# Reshaping a nanobody against a stress-response A/B barrel protein

The target is a stress-response A/B barrel domain-containing protein from Nautiliaceae, or possibly one domain of it.

Target sequence: MIKHVVIFKTQKNAPLNEFKKRIEDLKIYIKEIKSIEVGIDIRFDKNPSDFCVITKVENIKDLEIYATHPKHLEVIEFIKPYIKERCVVDYEK

Starting nanobody, numbered sequentially along the chain: DVQLVESGGGLVQPGGSLRLSCAASESILSKDPMAWYRQGPGEQRELVAVITPRGFTRYADSVKGRFTISRDNAKNMVYLLMSNLRPEDTAVYYCNRVWHIPWGQGTQVTVSS

Predicted structure:
């Protein structure tokens, strides 16, 4: 199993709840997604990010299918105008 | 910012072929998925093809079997080989990194008798 973890900083006007809905809905269209979750920051610690996406897939091939899926790319086009920073870690579990 | 410049468009008859080129200003193609998009008259921009750093490719159903995306990381180039072109392939074609926001000017492809 692979965890794909992405942490985002956004512009202040970013519609984070709409991002959450659209990103989590990808599970409906992309069968390779074992689980997907969007977390929105609630603590506002020192230098916080705004939201994260945690995606679980079975293997590297499925991660590539997810990363190139048309439904995923549509969501990326919607959110990316609001993104200031994007950090990624992929790890095996 | 990385600059991406599209070229290779033109006027072609139905059934013809074109190869589009996408030149990057720096060596970043090995790190990010690259994609070709197109926008026809009065239409929204749509994905055509994508290639990952590992060489995985994916195509829109409308172009599958006719278009081939490829990359040459040594030259910082991405290509779109278009074969058996149809009038509905007429569009401005754009190349971009999946997460990159600015769009280039694109390259016009016109398929007409």
């Amino acid at each position: 199993m692979i965890k794909h973890v992405v942490i985002f900083k956004t512009q202040k006007n970013a519609p984070l709840n709409e991002f959450k809905k659209r990103i989590e809905d990808l599970k409906i269209y992309i069968k390779e997604i074992k689980s997907i979750e969007v977390g929105i920051d609630i603590r506002f610690d020192k230098n916080p990010s705004d939201f994260c996406v945690i995606t679980k897939v079975e293997n590297i091939k499925d991660l590539e299918i997810y990363a190139t899926h048309p439904k995923h790319l549509e969501v990326i086009e919607f959110i990316k105008p609001y993104i200031k920073e994007r950090c990624v870690v992929d790890y095996e579990k | 910012d990385v600059q991406l410049v599209e070229s290779g468009g033109g006027l072609v008859q139905p059934g013809g072929s074109l190869r589009l080129s996408c030149a990057a200003s720096e060596s970043i193609l090995s790190k990010d998925p690259m994609a070709w998009y197109r926008q026809g008259p009065g239409e929204q921009r749509e994905l055509v093809a994508v290639i990952t750093p590992r060489g995985f490719t994916r195509y829109a159903d409308s172009v599958k079997g006719r278009f081939t995306i490829s990359r040459d990381n040594a030259k910082n180039m991405v290509y779109l080989l278009m074969s058996n072109l149809r009038p509905e392939d007429t569009a401005v074609y754009y190349c971009n990194r999946v997460w990159h926001i600015p769009w280039g000017q694109g390259t016009q492809v016109t398929v007409s008798s």

Every structure here is a prediction, and every effect on binding is computed from the modelled interface rather than measured.

## CDR2, CDR1 and the helix around Glu64

What happens when the nanobody's CDR2 takes two mutations, Arg54 to Gly and Arg58 to Ile? In the starting design, our first template, Arg54 forms a salt bridge with the target's Glu64, and Arg58 lies against Thr68, His69 and Pro70. The variant is expected to be a weaker binder. It has no reliable predicted pose, so the loss cannot be traced to either mutation, and both are dropped.

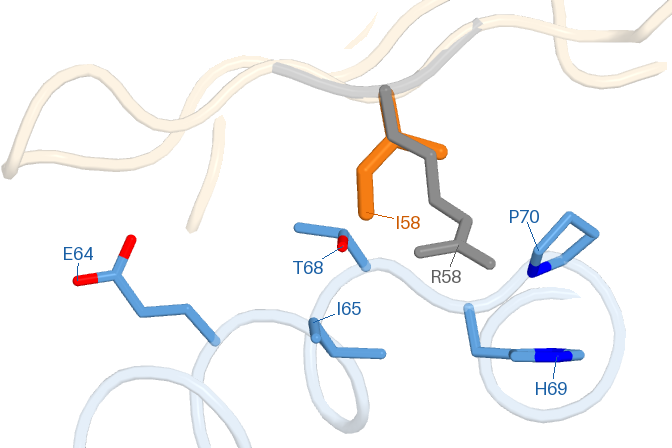
Arg58 to Ile near Thr68, His69 and Pro70, with the variant overlaid on the earlier pose (old side chain gray, new one orange, target residues blue). The close-ups each come from a single predicted structure, whose polar contacts are dashed; the text counts only contacts that most of the models share.

How about Thr52 to Ala, at a CDR2 residue that hydrogen-bonds to the target's Glu64? A stronger binder is expected, and this becomes the template. Ala52 simply rests against Glu64, and CDR1 joins the interface: Pro33 meets the target's Ala67 and Thr68, and Asp32 pairs with Arg86. Some contacts go, including Arg54's salt bridge and a hydrogen bond from framework Tyr37 to the target's Glu77. A small side chain without a hydroxyl may let the loop sit better on the helix.

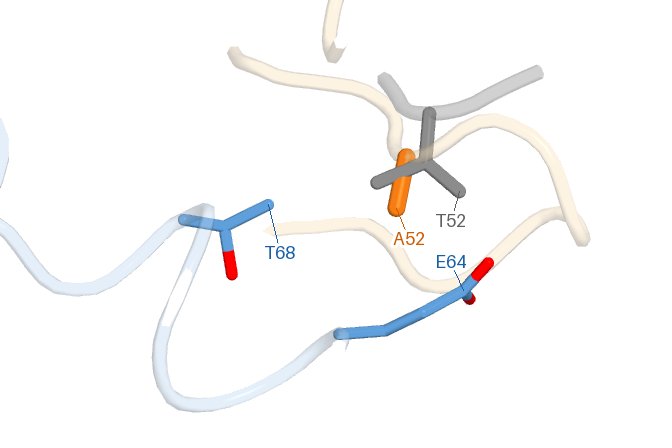
Thr52 to Ala beside the target's Glu64 and Thr68.

What do Phe56 to Gly in CDR2 and Asn96 to Ser in CDR3 do together? Phe56 covers the target's Glu64, Ile65 and Thr68 and makes a backbone hydrogen bond to Glu64, while Asn96 only grazes Lys80. The pair is expected to make a weaker binder, and the template stays. No dependable pose emerges. Losing the aromatic ring is a plausible cause, but the two effects cannot be separated.

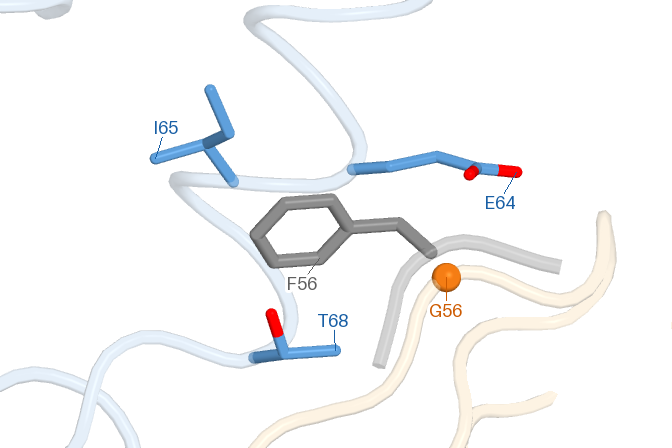
Phe56 to Gly, with the target's Glu64, Ile65 and Thr68.

And Arg54 to Leu? The arginine now leans on the target's Ile60 and Glu64, with its backbone hydrogen-bonded to Glu64. This variant is expected to be a stronger binder and takes over as the template. Leucine keeps those contacts, and neighboring Gly55 adds a backbone hydrogen bond to Glu64. With the salt bridge already gone, a compact nonpolar side chain probably does the packing job at less cost than a long, charged one.

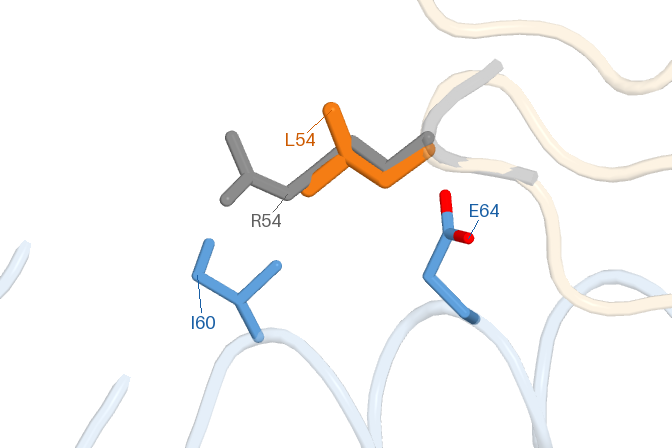
Arg54 to Leu next to the target's Ile60 and Glu64.

What comes of Pro33 to Ile, where CDR1 touches the target's Ala67 and Thr68? Predicted binding stays about the same, so the template keeps its proline. Ile33 reaches only Ala67. Asp32's salt bridge and Gly55's hydrogen bond disappear, as does the contact between CDR3's Val98 and the target's Ile76. Either nonpolar residue seems acceptable here.

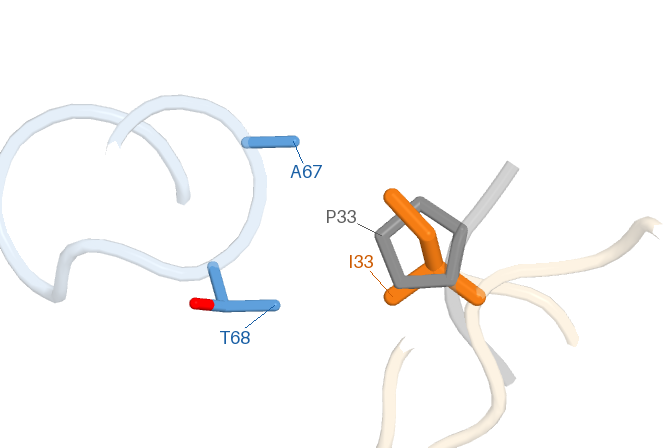
Pro33 to Ile near the target's Ala67 and Thr68.

## CDR3 and the neighboring loops

What if Phe56 to Lys is combined with Trp99 to Glu? Phe56 sits on the target's Glu64, Ile65 and Thr68, while Trp99 in CDR3 nestles among Phe8, Ile76, Ile79, Lys80 and Arg86. The result is expected to be a much weaker binder and is set aside. Lys56 no longer reaches Thr68. Glu99 gains a salt bridge to Arg86 but loses Phe8, Ile79 and Lys80. Charged groups are probably poor substitutes for this aromatic packing, though the variant cannot tell us each mutation's share.

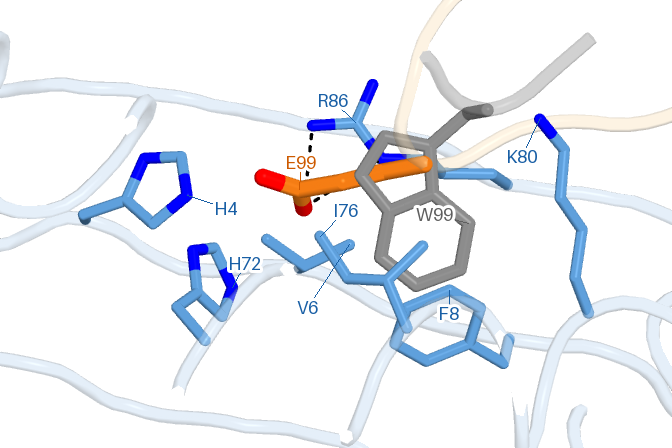
Trp99 to Glu among target residues including Phe8, Ile76, Lys80 and Arg86.

What about a charge reversal in CDR3, Arg97 to Glu, at a residue with no consistent target contact? The variant is expected to be a stronger binder, and it is the new template. Glu97 makes no lasting contact either, and Val98 loses touch with the target's Ile76, so the contacts don't explain the gain. One possibility is that a negative charge suits a loop lying near the target's Lys80 and Arg86.

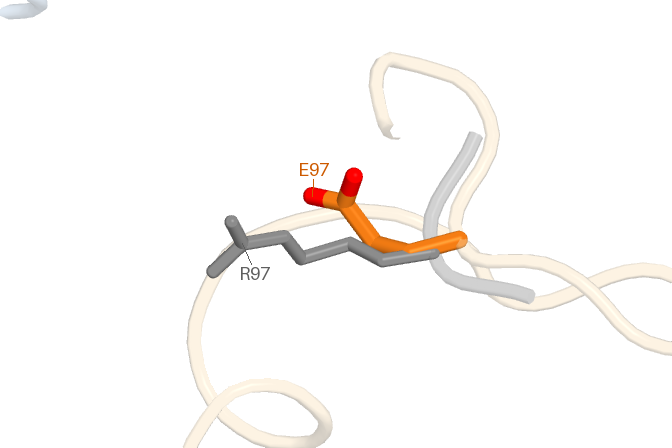
Arg97 to Glu, with no target residue close enough to be drawn.

How does Val50 to Trp fare, at the start of CDR2, where valine rests on the target's Thr68? We should expect a weaker binder, so valine stays. The tryptophan touches both Thr68 and Leu73 and hydrogen-bonds to Thr68's backbone. Those added contacts do not account for the decline, although such a large ring may crowd a spot that valine fills comfortably.

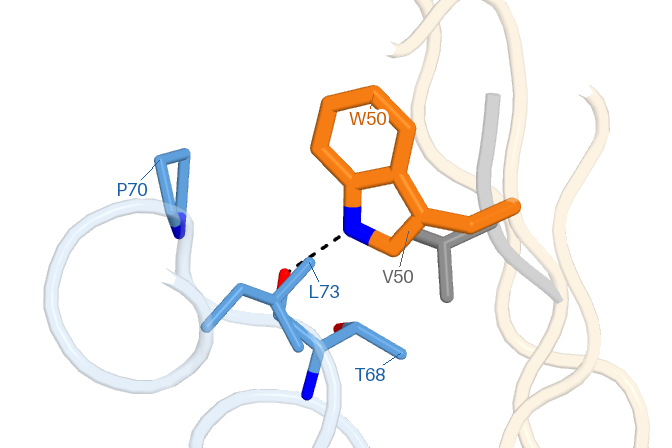
Val50 to Trp, with the target's Thr68, Pro70 and Leu73.

What is the effect of Asp32 to Asn, at the CDR1 residue that forms a salt bridge with the target's Arg86? The variant is expected to bind about as well as the template and is not adopted. Asn32 hydrogen-bonds to the same arginine, which suggests that the negative charge itself adds little.

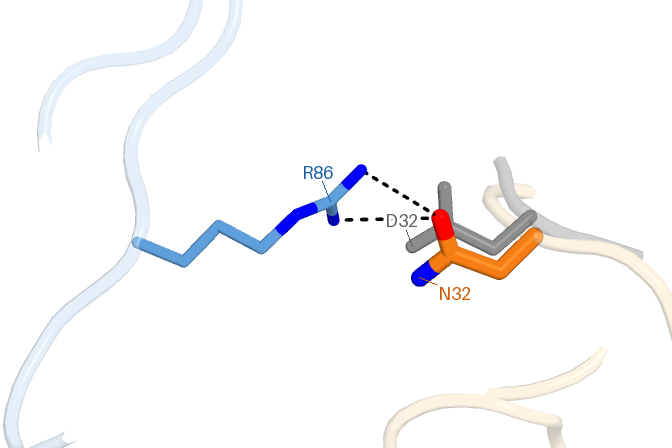
Asp32 to Asn beside the target's Arg86.

## The CDR2 turn and its flank

What does Pro53 to Gln change, at a CDR2 residue that just brushes the target's Glu64? Binding is predicted to be essentially unchanged, and the template stands. Glutamine is just as peripheral, though the nanobody's Leu54 slips off the target's Ile60. This side chain appears to have little to do at the interface.

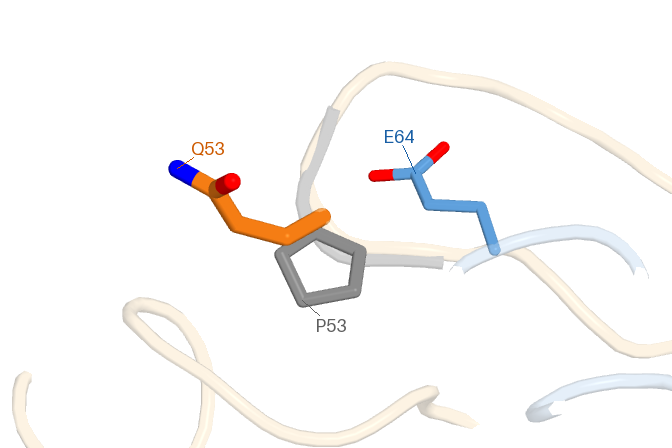
Pro53 to Gln near the target's Glu64.

And Gly55 to Pro, two residues along, where glycine is only lightly in contact with the target's Glu64? Here a much weaker binder is expected, and glycine is kept. Pro55 has no stable target contact, and both its neighbors, Leu54 and Phe56, lose their backbone hydrogen bonds to Glu64. Proline has no backbone NH and restricts the chain's angles, so it probably distorts the turn that holds this glutamate.

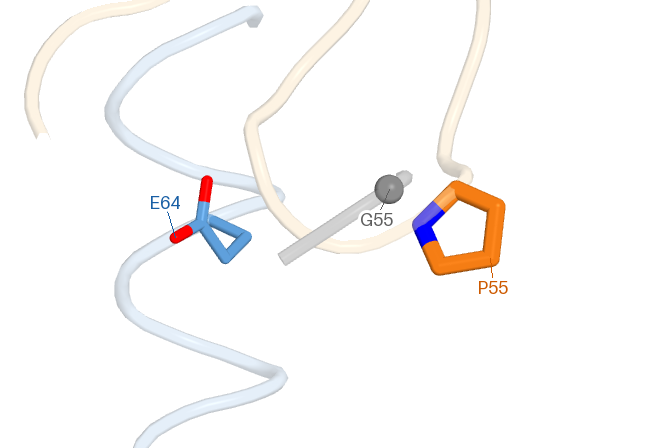
Gly55 to Pro near the target's Glu64.

What follows from pairing Pro53 to Gly with Arg58 to Asn? Pro53 skims the target's Glu64. Arg58 hydrogen-bonds to both the side chain and backbone of Thr68 and lies along Thr68, His69 and Pro70. This variant is expected to be a weaker binder and goes no further. Gly53 gains a backbone hydrogen bond to Glu64, and Tyr37 regains its bond to the target's Glu77, but Asn58 touches only Pro70. The shorter reach at position 58 may be responsible, although a more flexible turn could also contribute.

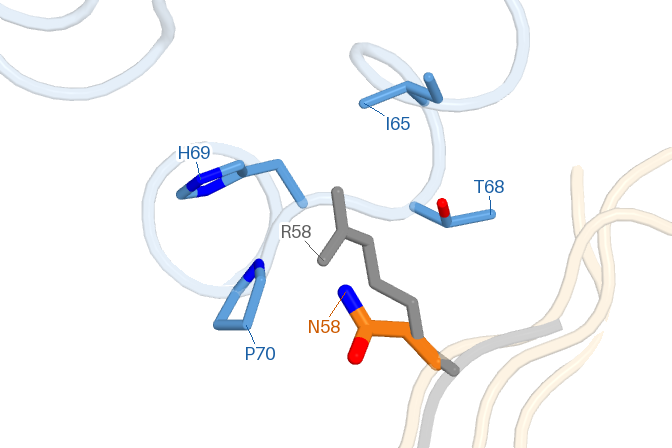
Arg58 to Asn, with the target's Ile65, Thr68, His69 and Pro70.

## Across the interface, from Phe8 to Glu64

How does the design respond to Trp99 to Gln? This CDR3 tryptophan contacts the target's Phe8, Ile76, Ile79 and Arg86. The variant is expected to be a far weaker binder, so the template is unchanged. Gln99 keeps Ile76 and Arg86 but misses Phe8 and Ile79, and the nanobody's Arg58 comes away from the target's His69. A smaller polar side chain seems unable to fill this largely hydrophobic pocket.

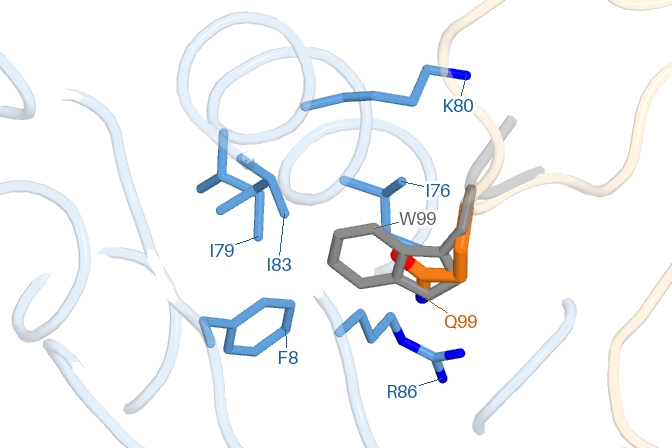
Trp99 to Gln among target residues including Phe8, Ile76, Ile79 and Arg86.

What about Arg58 to Gly on its own? The arginine hydrogen-bonds to the target's Thr68 and stretches past His69 and Pro70. A far weaker binder is expected, and Arg58 remains. Gly58 makes no sustained contact, and Phe56 shifts from the target's Thr68 toward Lys61, while the Tyr37 bond to Glu77 returns. Arginine's length and hydrogen bonding likely anchor this side of CDR2, which fits both earlier double variants that replaced it.

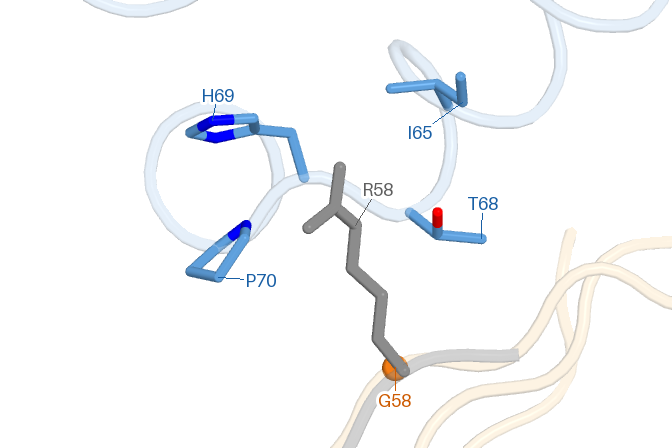
Arg58 to Gly, with the target's Ile65, Thr68, His69 and Pro70.

What happens with Gly55 to Lys, back in the turn where glycine grazes the target's Glu64? The variant is expected to be neither a stronger nor a weaker binder, and is not carried forward. Lys55 hydrogen-bonds to Glu64 through its backbone, with no salt bridge. The position evidently has room for a side chain, so the trouble with proline probably lay in the backbone.

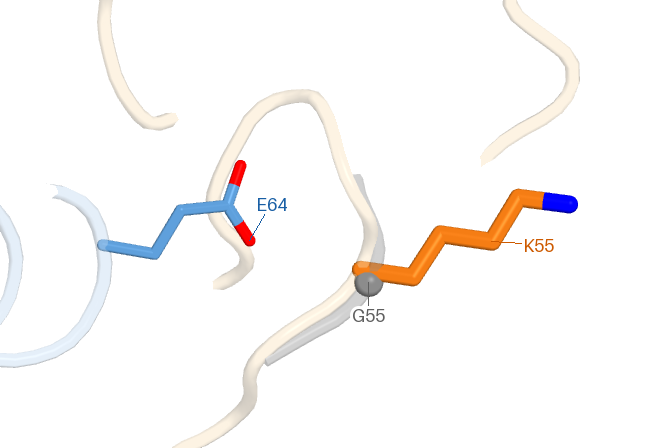
Gly55 to Lys near the target's Glu64.

What if Pro33 to Ile returns, now alongside Thr57 to Ala in CDR2? Pro33 touches the target's Ala67 and Thr68, while Thr57 has no regular partner. Together they are expected to give a stronger binder, and both enter the template. Ile33 touches only Ala67, and Ala57 stays clear of the target. Asp32 loses its salt bridge to the target's Arg86, and Leu54 leaves Ile60. Nothing in these contacts explains the improvement. Ile33 alone made little difference on an earlier template, hinting at Ala57 or the combination, but Ala57 is never tried alone.

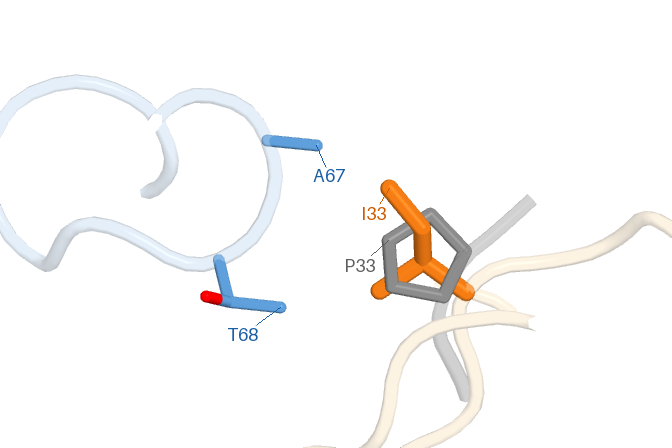
Pro33 to Ile, one of this variant's two mutations, near the target's Ala67 and Thr68.

How about Pro53 to Val, again on the fringe of the target's Glu64? No real change in binding is expected, so proline stays. Val53 and Gly55 both gain backbone hydrogen bonds to Glu64, and Leu54 touches the target's Ile60 again. Additional contacts, then, need not mean a better prediction.

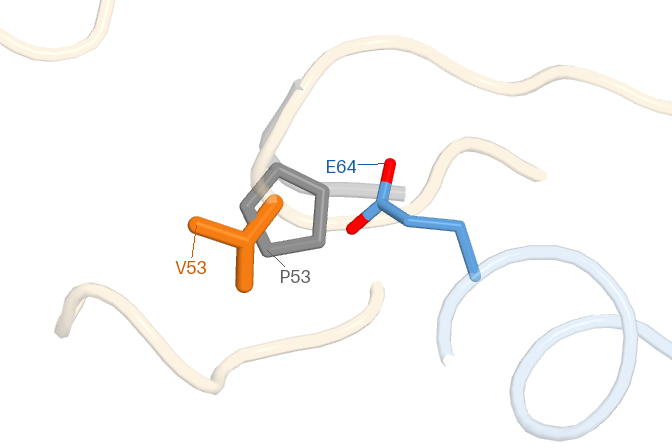
Pro53 to Val near the target's Glu64.

What does Ala52 to Ser do, where the alanine's methyl group rests on the target's Glu64? It is expected to produce a much weaker binder, and alanine is retained. Ser52 hydrogen-bonds to Glu64, but Phe56 loses its backbone bond to that glutamate and Arg58 loses its bond to the backbone of the target's Thr68. Both serine and threonine fare worse than alanine, suggesting that a hydroxyl here competes for Glu64 and unsettles the rest of the loop.

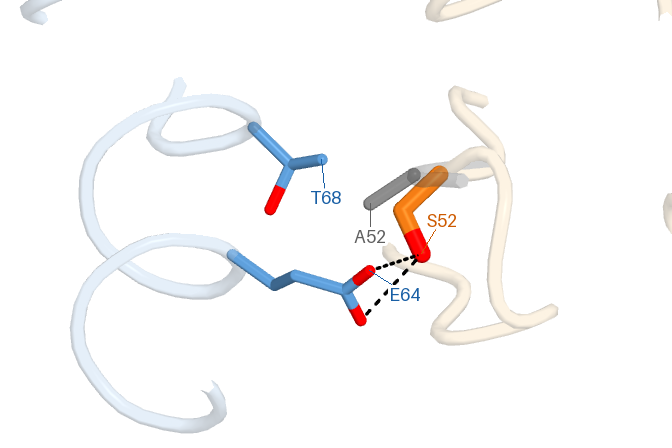
Ala52 to Ser beside the target's Glu64 and Thr68.

And Trp99 to Glu by itself, where the ring meets the target's Phe8, Ile76, Ile79, Lys80 and Arg86? This variant is expected to be a far weaker binder and is discarded. Glu99 forms a salt bridge with Arg86 but otherwise touches only Ile76. The nanobody's Val98 regains the target's Ile76, while Val50 loses Leu73. As with glutamine, the likely problem is an underfilled hydrophobic pocket, and an ion pair does not make up for it.

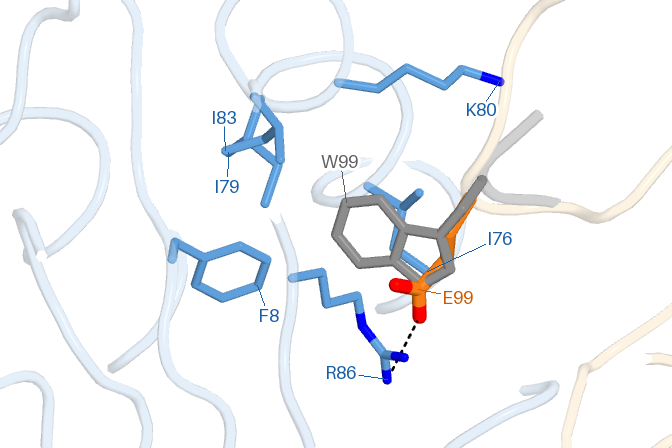
Trp99 to Glu among target residues including Phe8, Ile76, Ile79 and Arg86.

## The whole interface

The best design carries Pro33 to Ile, Thr52 to Ala, Arg54 to Leu, Thr57 to Ala and Arg97 to Glu. It is expected to be a much stronger binder than the starting nanobody, and its interface is predicted with confidence.

Final sequence: DVQLVESGGGLVQPGGSLRLSCAASESILSKDIMAWYRQGPGEQRELVAVIAPLGFARYADSVKGRFTISRDNAKNMVYLLMSNLRPEDTAVYYCNEVWHIPWGQGTQVTVSS

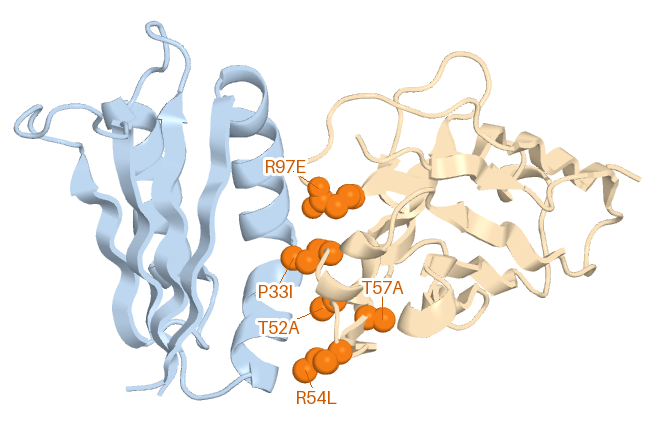
The final complex, with the target pale blue, the nanobody pale orange and the side chains that differ from the start as orange spheres.

The predictions favor a binder that holds two sites. At the target's pocket around Phe8, Ile76 and Ile79, they favor a large aromatic side chain, Trp99, over a polar or acidic one. The binder's Val98 and His100 flank it with backbone hydrogen bonds to the target's Lys80, and Ile101 rests on that lysine. At nearby position 97, glutamate does better than arginine despite making no steady contact.

Along the target's stretch from Glu64 to Pro70, the predictions favor a CDR2 turn that holds Glu64 through its backbone, with a small nonpolar Ala52 and a hydrophobic Leu54. Arg58 supplies length and hydrogen bonds at the target's Thr68. Phe56 covers Ile65 and Thr68 and looks worth keeping, though it is only ever replaced in double variants. Binder positions 32, 33 and 53 tolerate the single substitutions tried.

The changes to avoid, by these predictions, are a hydroxyl at position 52, proline at 55, tryptophan's bulk at 50, and trimming Arg58 or Trp99, even when the replacement offers a new hydrogen bond or salt bridge.